# Shaping an antibody against a GIY-YIG domain protein

The target is a GIY-YIG domain-containing protein from Candidatus Kuenenbacteria, possibly just one domain of it: MSYKVYLLKSELDNTYYIGYTGDIENRLEYHNNGKVKYTSKKKPWRLIGYEEYNKENEARWREYTLKHNANEHYKFIKKVAKI

The starting antibody Fv, with its heavy chain (HC) and light chain (LC) each numbered sequentially: VH: EVKLHQSGAELVNPGASVKISCKAPGYFFDSLTTEWVKQRPGHGLEWIGEIDPGEGKTNYNEKFKDKATFTADTSSNTAYMQLSSLTSDDSAVYYCAKGIDAYWGQGTTVTVSS VL: DIELTQSPSSMYASLGERVTITCKASQDVSSYLNWFQQKPGKSPKTLIYHSNKLADGVPSRFSGSGSGQDYSLIISSLEFEDMGIYYCLQDYDGVMTFGGGTKLELK

Backbone model:
Amino acid sequence: MSYKVYLLKSELDNTYYIGYTGDIENRLEYHNNGKVKYTSKKKPWRLIGYEEYNKENEARWREYTLKHNANEHYKFIKKVAKI
Amino acid sequence: EVKLHQSGAELVNPGASVKISCKAPGYFFDSLTTEWVKQRPGHGLEWIGEIDPGEGKTNYNEKFKDKATFTADTSSNTAYMQLSSLTSDDSAVYYCAKGIDAYWGQGTTVTVSS
Amino acid sequence: DIELTQSPSSMYASLGERVTITCKASQDVSSYLNWFQQKPGKSPKTLIYHSNKLADGVPSRFSGSGSGQDYSLIISSLEFEDMGIYYCLQDYDGVMTFGGGTKLELK
Repeated sequence: MSYKVYLLKSELDNTYYIGYTGDIENRLEYHNNGKVKYTSKKKPWRLIGYEEYNKENEARWREYTLKHNANEHYKFIKKVAKI
Repeated sequence: EVKLHQSGAELVNPGASVKISCKAPGYFFDSLTTEWVKQRPGHGLEWIGEIDPGEGKTNYNEKFKDKATFTADTSSNTAYMQLSSLTSDDSAVYYCAKGIDAYWGQGTTVTVSS
Repeated sequence: DIELTQSPSSMYASLGERVTITCKASQDVSSYLNWFQQKPGKSPKTLIYHSNKLADGVPSRFSGSGSGQDYSLIISSLEFEDMGIYYCLQDYDGVMTFGGGTKLELK
């Protein structure tokens, strides 16, 4: 099974959110049902795209990097949103 | 160029609290961790800790966990650090950063007086 | 915590000189090592991230190298505007630590 490091965009104010999951459809629904405290205020969210990884620890480490490294963060957004 | 804007300088009494703000452009505020850094003259840079504004998760340097409290307001794209029970050792310049590798605020000077 | 030891703590160098500043970590940080420049009265500015990647807008005379525990910042030809304090930072393991700094002064 694959793990996805994904990019969401708020339809409310166009902000981005990054996460990882083994089940993207279920995770997107979780955000849009208001189950994540900080994302609930900016729902609904749209899936923009993702990177795939075979191992959960690879996806987790990539998500950590994208949340802590602004240069990698920006490259990821450009790549995934094709901008 | 991305710029972080911090609140202005503070002159405060010992034992008081201050709250420093750090405002970022909205399009990446929720997806990058906000870092907080202390700089005293002659002491270099110290990492205070971080907040993930998208999930509200905090991670504190143990030296500062009883000193600093992080919050974030995603509707205003602003992160906050509250410093409590101020002493002269807390007189410093405090920086916020989004991604420790790229985006820094201009710094906020806190001076604790008698 | 991972300790970072910078060398030298201060130095003088001439315009055009090649300058090397080192940062030794107490354990392997797997290239999660960053370099910053701070000029008097200014906030830190990122020069190098992930050991050897040049940050946007940073002159190409700056470069980084190293792996494991041993890292270097290199200025190939020193310019007047390069005066300041240089710091390394590791972000390998959730608790970030800075080196003690290297003060670079022009002769």

All structures and effects here are model predictions, and none has been tested in an experiment.

## The heavy-chain loops

Does predicted binding survive G to N at HC position 26 and D to L at HC position 52 intact? Yes, and it improves, so this candidate becomes the template. In CDR-H2, HC D52 forms a salt bridge with target K67, whereas leucine rests against that lysine, whose long hydrocarbon stem can suit a nonpolar partner. HC N26, in CDR-H1, only grazes target D13 and T15. The leucine seems the likelier contributor, but the two arrive together.

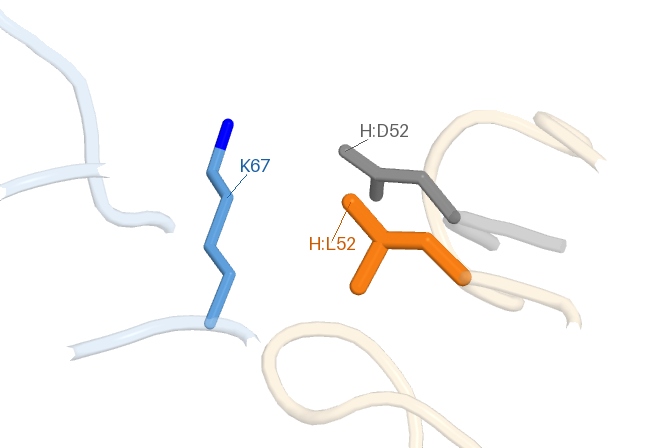
D to L at HC position 52 beside target K67, with the old side chain gray, the new one orange and target residues blue. Only one of the repeated predictions is pictured each time, with dashes for its possible hydrogen bonds; only those that persist from model to model count as bonds in the text.

What is the predicted impact of D to R at HC position 101 with G to Y at LC position 94? Binding strength is expected to fall sharply, and the model cannot place the antibody reliably. In the template, HC D101 of CDR-H3 hydrogen-bonds to target N69, A70 and N71, while the backbone of LC G94 in CDR-L3 bonds to target Y64. A charge reversal and much added bulk may be more than these loops can accommodate together.

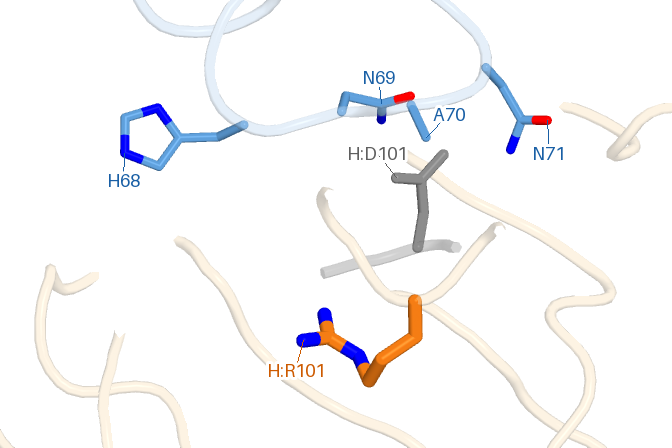
D to R at HC position 101, with target H68, N69, A70 and N71.

Should a candidate with HC substitutions S to P at position 31, L to P at 52 and E to Y at 55 be considered a gain-of-binding variant? No, it is predicted to lose binding heavily, and no dependable arrangement emerges. The template's HC S31 hydrogen-bonds to target H73, HC L52 leans on target K67, and HC E55 forms a salt bridge with that lysine. Tyrosine lacks the charge, and the prolines may distort both loops.

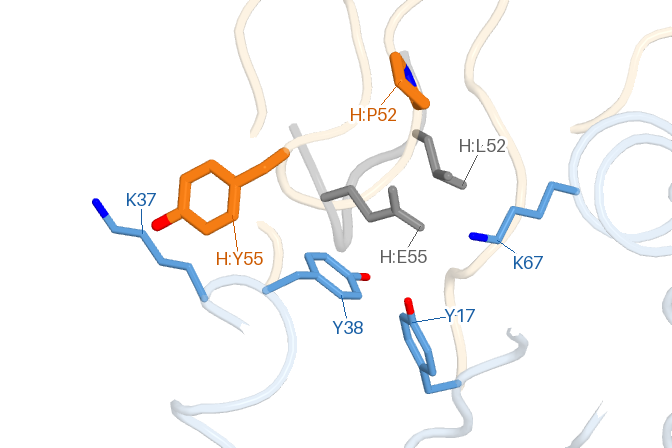
E to Y at HC position 55 and L to P at HC position 52, with target Y17, K37, Y38 and K67.

How would we summarise L to H at HC position 32, G to V at HC position 54 and A to P at LC position 55? Greatly reduced binding, by prediction. HC L32 nestles among target H68, A70 and H73, and histidine adds hydrogen bonds to the backbone there. HC V54 reaches target Y17 and Y38, and LC P55 meets target N71, though HC S31 loses its bond to target H73. So many new contacts do not explain the loss; burying a polar ring or straining a loop might.

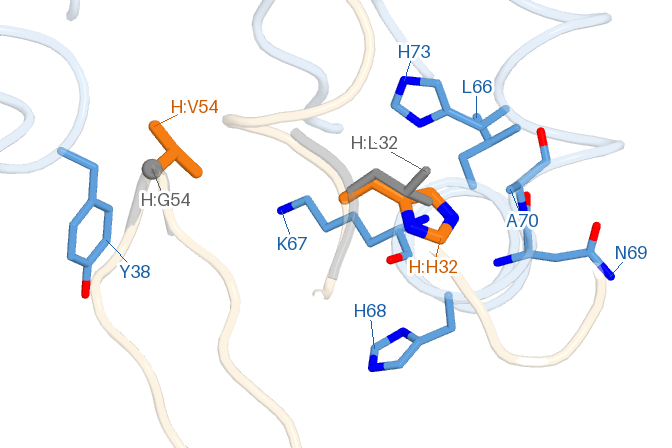
L to H at HC position 32 and G to V at HC position 54, with target Y38, L66 to A70 and H73.

## The light chain and its heavy-chain neighbours

Is Y to W at LC position 32 harmful or helpful? Neither, apparently: predicted binding is about the same, and the template stays. This CDR-L1 tyrosine lies against target W61 and hydrogen-bonds to it, while tryptophan settles on T65, a turn along the same target helix. One aromatic contact seems able to stand in for the other.

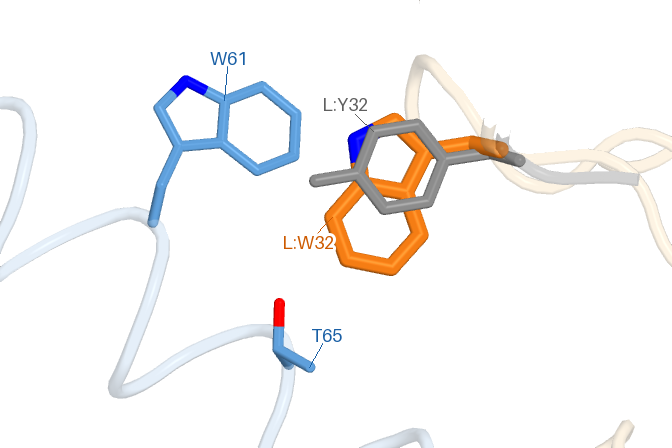
Y to W at LC position 32, with target W61 and T65.

Does modelled binding come intact through E to S at HC position 50, Y to F at LC position 49 and G to A at LC position 94? No, it weakens. Serine loses the hydrogen bond that HC E50 makes with target H68. At framework position LC 49, phenylalanine still touches target N71 but has no hydroxyl for target K75. The backbone bond from LC 94 to target Y64 also goes, so we cannot single out one loss.

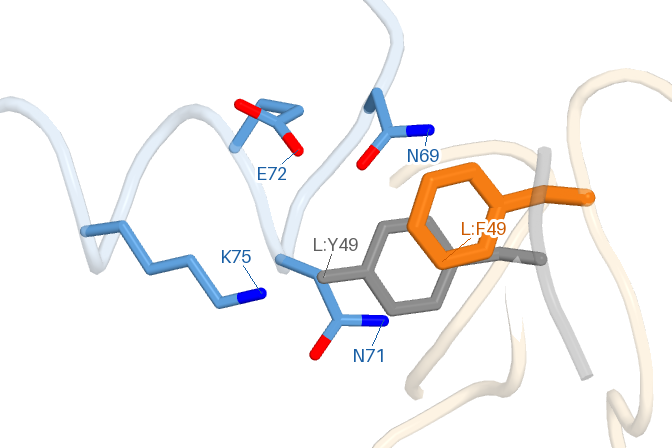
Y to F at LC position 49, with target N69, N71, E72 and K75.

What impact do S to T at HC position 31, L to S at HC position 32 and Y to E at LC position 32 have? Predicted binding strength decreases greatly. HC T31 keeps the bond to target H73 and adds contact with target Y16 and Y17. However, HC S32 no longer fills the space among target H68, A70 and H73, and LC E32 lets go of target W61. Giving up both large, largely nonpolar side chains is the probable cost.

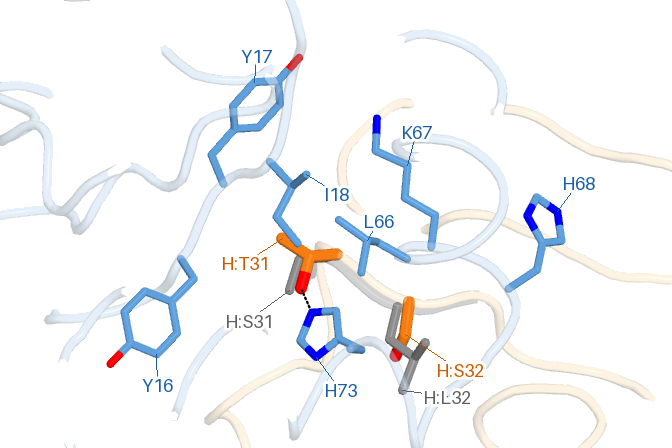
S to T at HC position 31 and L to S at HC position 32, with target Y16 to I18, L66 to H68 and H73.

## Along the target from K67 to N71

Do E to N at HC position 50 and D to V at HC position 101 make a gain-of-binding variant? No, the candidate loses binding in the model. The shorter, neutral HC N50 only brushes target H68, where glutamate makes a hydrogen bond. HC V101 keeps none of the aspartate's bonds to target N69, A70 and N71. Either loss could matter, and a new bond from LC Y49 to target E72 evidently does not compensate.

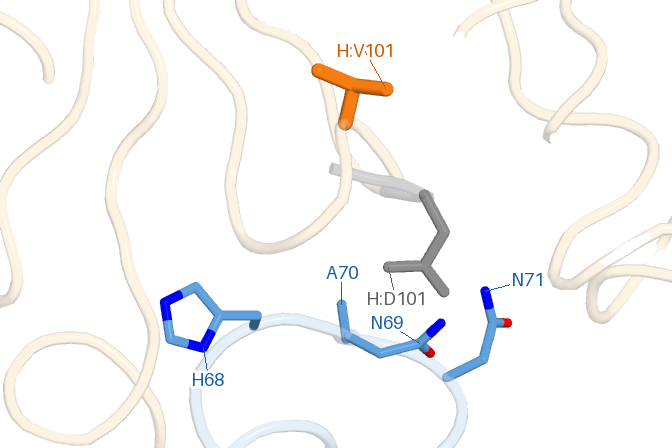
D to V at HC position 101, with target H68, N69, A70 and N71.

What, in short, is the consequence of T to I at HC position 33? Essentially unaltered predicted binding, so the threonine stays. Its hydroxyl bonds to the backbone of target K67, which isoleucine cannot do. Both residues, however, pair backbone to backbone with K67 and touch target H68. This suggests that the main-chain pairing matters more than the hydroxyl.

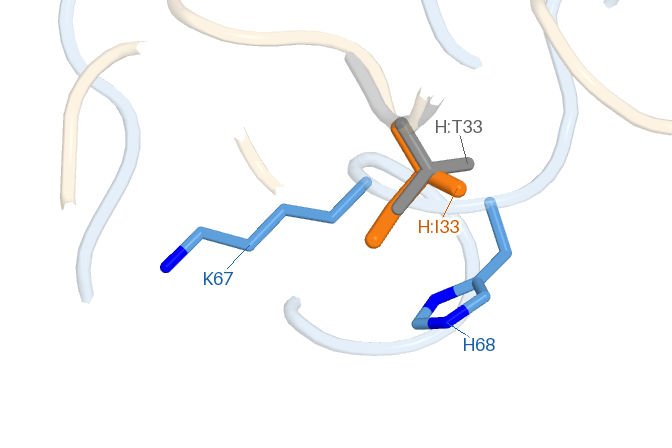
T to I at HC position 33, with target K67 and H68.

Are the HC substitutions L to D at position 32, T to S at 33 and D to G at 101 harmful or helpful? Very harmful, apparently, as the prediction yields no trustworthy complex. The template uses these positions to grip the target from K67 to H73. Putting a charge in the snug site of HC L32 is a plausible problem, though trimming the other two side chains may contribute.

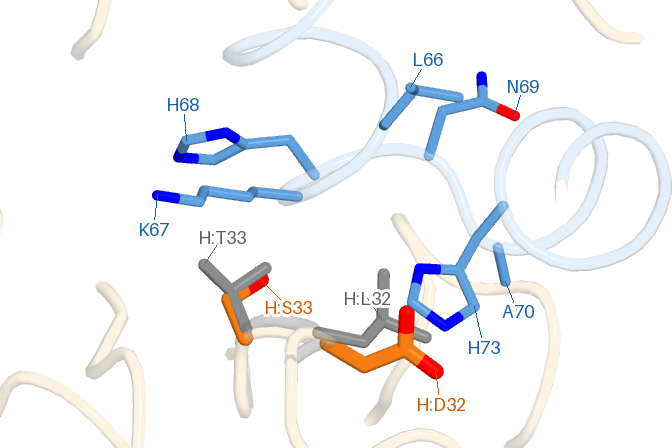
L to D at HC position 32 and T to S at HC position 33, laid onto the template's pose, with target L66 to A70 and H73.

Is predicted binding intact after L to D at HC position 52 and E to D at HC position 55? No, it weakens. HC D52 regains its salt bridge with target K67, but the shortened HC D55 loses its own and slips off target Y17 and Y38. HC L32 also parts from target H68. The lysine appears better served by a leucine alongside it and an acid with longer reach.

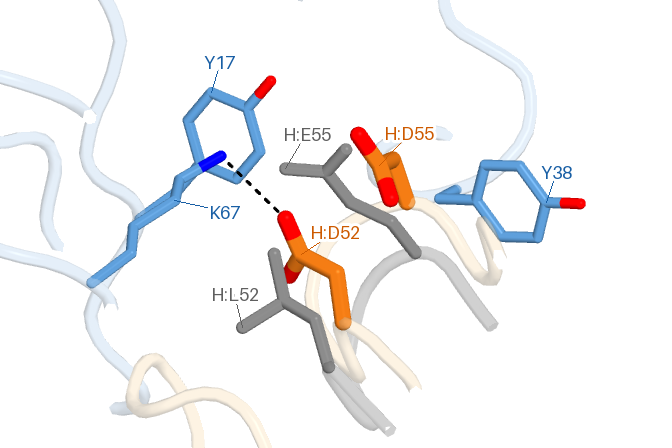
E to D at HC position 55 and L to D at HC position 52, with target Y17, Y38 and K67.

## CDR-H3 and the turn between the target helices

What does I to V at HC position 100 do to binding strength? It increases in the model, and this candidate becomes the template. Isoleucine scarcely reaches target H68, whereas valine forms a backbone-to-backbone hydrogen bond with it. HC F28 also settles against target H73 and Y74, although HC D101 loses its backbone bond to target N71. Removing one methyl group probably lets the main chain draw closer.

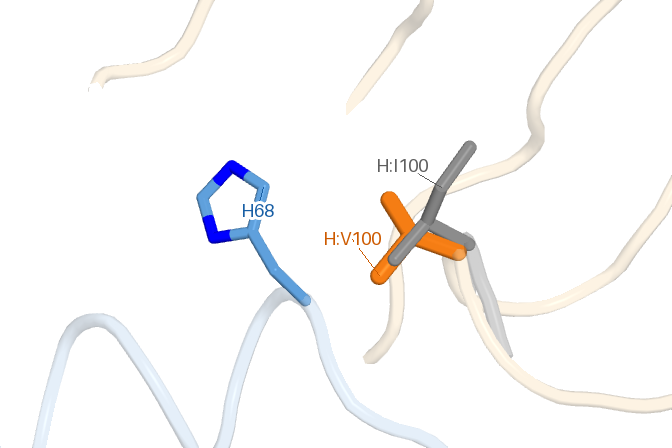
I to V at HC position 100, with target H68.

Should D to A at HC position 101 with M to L at LC position 96 count as a gain-of-binding variant? No, it is expected to lose binding. Alanine gives up the aspartate's bonds to target N69, A70 and N71 and makes no lasting contact in return. LC L96 loses the methionine's faint touch on target Y64 and H68, and HC F28 leaves target Y74 and I77. The unreplaced hydrogen bonds are a likely cause.

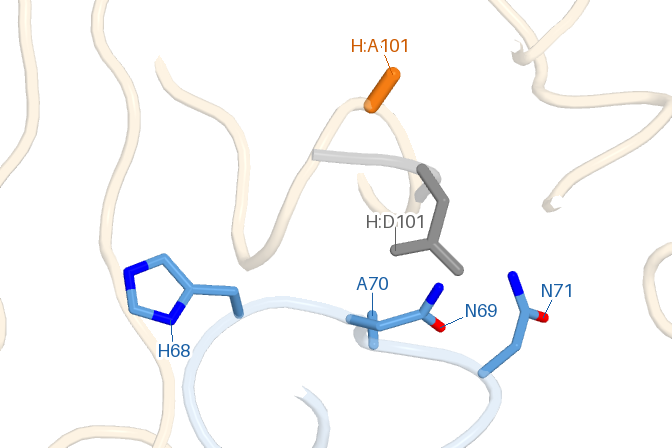
D to A at HC position 101, with target H68, N69, A70 and N71.

How would we sum up the HC substitutions N to G at position 26, D to A at 101 and A to G at 102? Enhanced predicted binding, and we have a new template. Neither residue at HC 26 holds the target here, and HC G102 keeps only a trace of the alanine's contact with target A70. The aspartate's side-chain bonds go again, but this time HC A101 bonds to target N71 through its backbone. Perhaps the neighbouring glycine frees the loop to fit, though no candidate tests it alone.

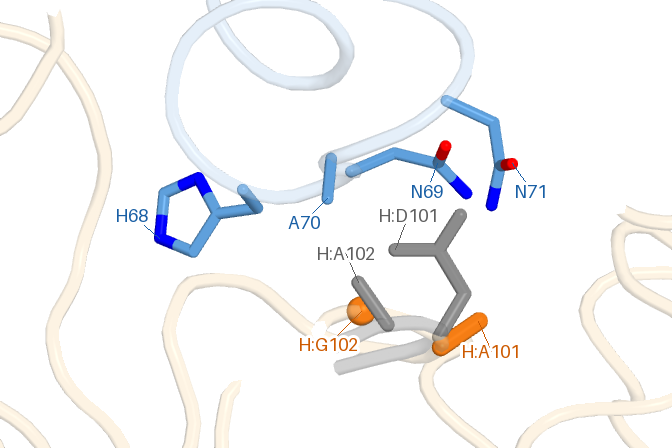
D to A at HC position 101 and A to G at HC position 102, with target H68, N69, A70 and N71.

## The aromatic patches and target H68

Is it harmful or helpful to combine F to L at HC position 28, G to L at HC position 99 and Y to R at LC position 32? Strongly harmful, according to the prediction. HC L28 loses the ring's contact with target H73, while LC R32 stays on target W61 and adds a bond to target T65. HC L99 finds no partner, and its neighbours HC V100 and A101 lose their backbone bonds to target H68 and N71. Bulk in place of glycine may push CDR-H3 out of position.

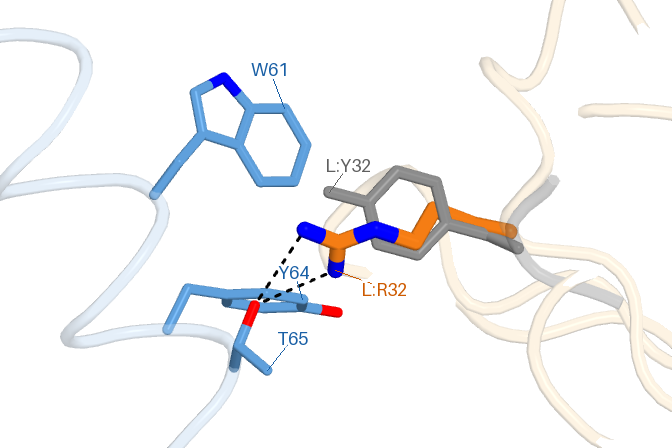
Y to R at LC position 32, with target W61, Y64 and T65.

Does computed binding survive G to E at HC position 54 and K to Y at HC position 98 intact? No, it weakens greatly. Where glycine just skims target Y38, HC E54 contacts target Y17 and Y38 and forms a salt bridge with target K67. But HC E55 loses its hold on those last two, and HC S31 its bond to target H73, so the new glutamate seems to displace existing contacts. Both residues at HC 98 hardly touch target A70, so any effect there may be indirect.

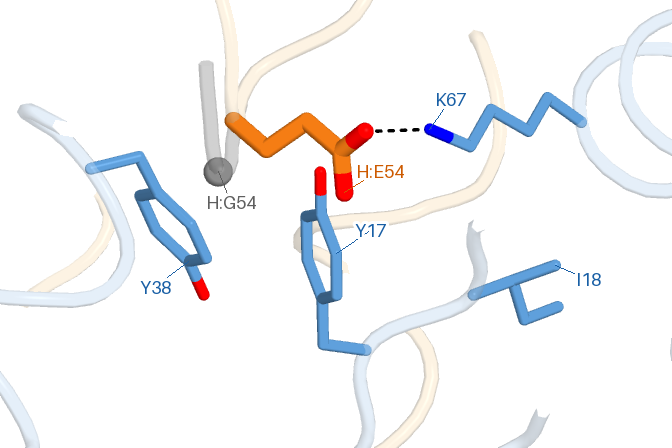
G to E at HC position 54, with target Y17, I18, Y38 and K67.

What is the impact of G to R at LC position 94 and M to L at LC position 96? Predicted binding strength increases, and the candidate becomes the template. Neither old residue has a steady target contact in the preceding template; afterwards LC R94 merely grazes target Y64 and LC L96 still has none. These contacts do not explain the gain. It may be indirect, since HC F28 and L32 now meet target Y74 and HC V100 rests on target H68.

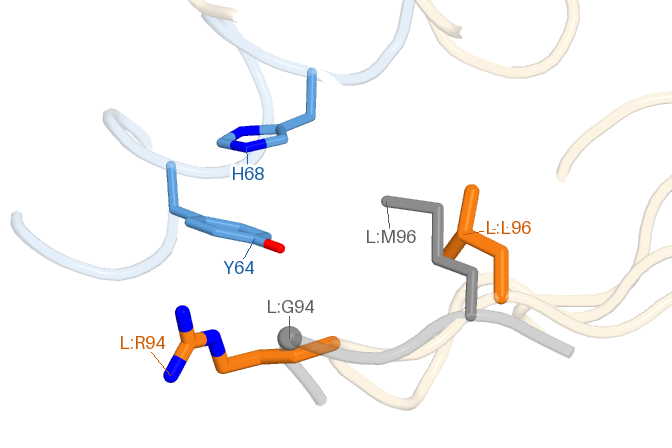
G to R at LC position 94 and M to L at LC position 96, with target Y64 and H68.

Do E to K at HC position 35 and A to P at LC position 55 give a gain-of-binding variant? No, the model predicts a large loss. HC K35 hydrogen-bonds to target H68, which the glutamate only approaches, and LC P55 brushes target N71. Meanwhile HC F28 and L32 lose target Y74, and HC S31 loses target Y16. The charge reversal or the rigid proline may shift the fit by more than a new bond can repay.

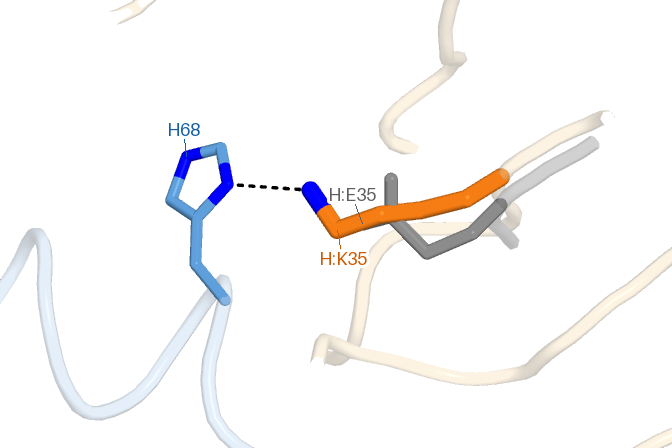
E to K at HC position 35, with target H68.

## The interface as a whole

The best design carries D to L at HC position 52, I to V at HC 100, D to A at HC 101, A to G at HC 102, G to R at LC 94 and M to L at LC 96. It is predicted to bind far better than the starting antibody, with a confidently modelled interface.

Its sequence is: VH: EVKLHQSGAELVNPGASVKISCKAPGYFFDSLTTEWVKQRPGHGLEWIGEILPGEGKTNYNEKFKDKATFTADTSSNTAYMQLSSLTSDDSAVYYCAKGVAGYWGQGTTVTVSS VL: DIELTQSPSSMYASLGERVTITCKASQDVSSYLNWFQQKPGKSPKTLIYHSNKLADGVPSRFSGSGSGQDYSLIISSLEFEDMGIYYCLQDYDRVLTFGGGTKLELK

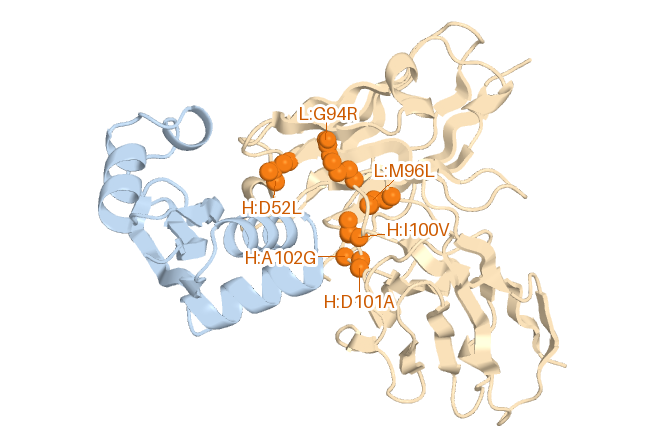
The whole final complex, with the target pale blue, the binder pale orange and side chains that differ from the start as orange spheres.

What does this target want? The predictions favor main-chain pairing along its K67 to N71 stretch, supplied by HC 33, 100 and 101. That goes with compact CDR-H3 residues: valine at HC 100, and alanine at HC 101 when accompanied by glycine at HC 102. They also favor leucine at HC 32 among target H68, A70, H73 and Y74, phenylalanine at HC 28 against Y74, and leucine at HC 52 beside target K67. LC 32 accepts either tyrosine or tryptophan.

Around this core, the favored design keeps polar partners: HC E50 for target H68, HC E55 for K67, HC S31 for H73 and LC Y49 for K75. Its salt bridges from HC D30 to target K42 and LC K53 to target E72 are never probed by substitution.

The predictions disfavor candidates with polar residues at HC 32, shorter side chains at HC 50 or 55, bulk at the HC 54 and 99 glycines, or new loop prolines, although these all come in combinations, which leaves individual blame uncertain. Above all, they favor a close fit, and disfavor new contacts that come at the expense of existing ones.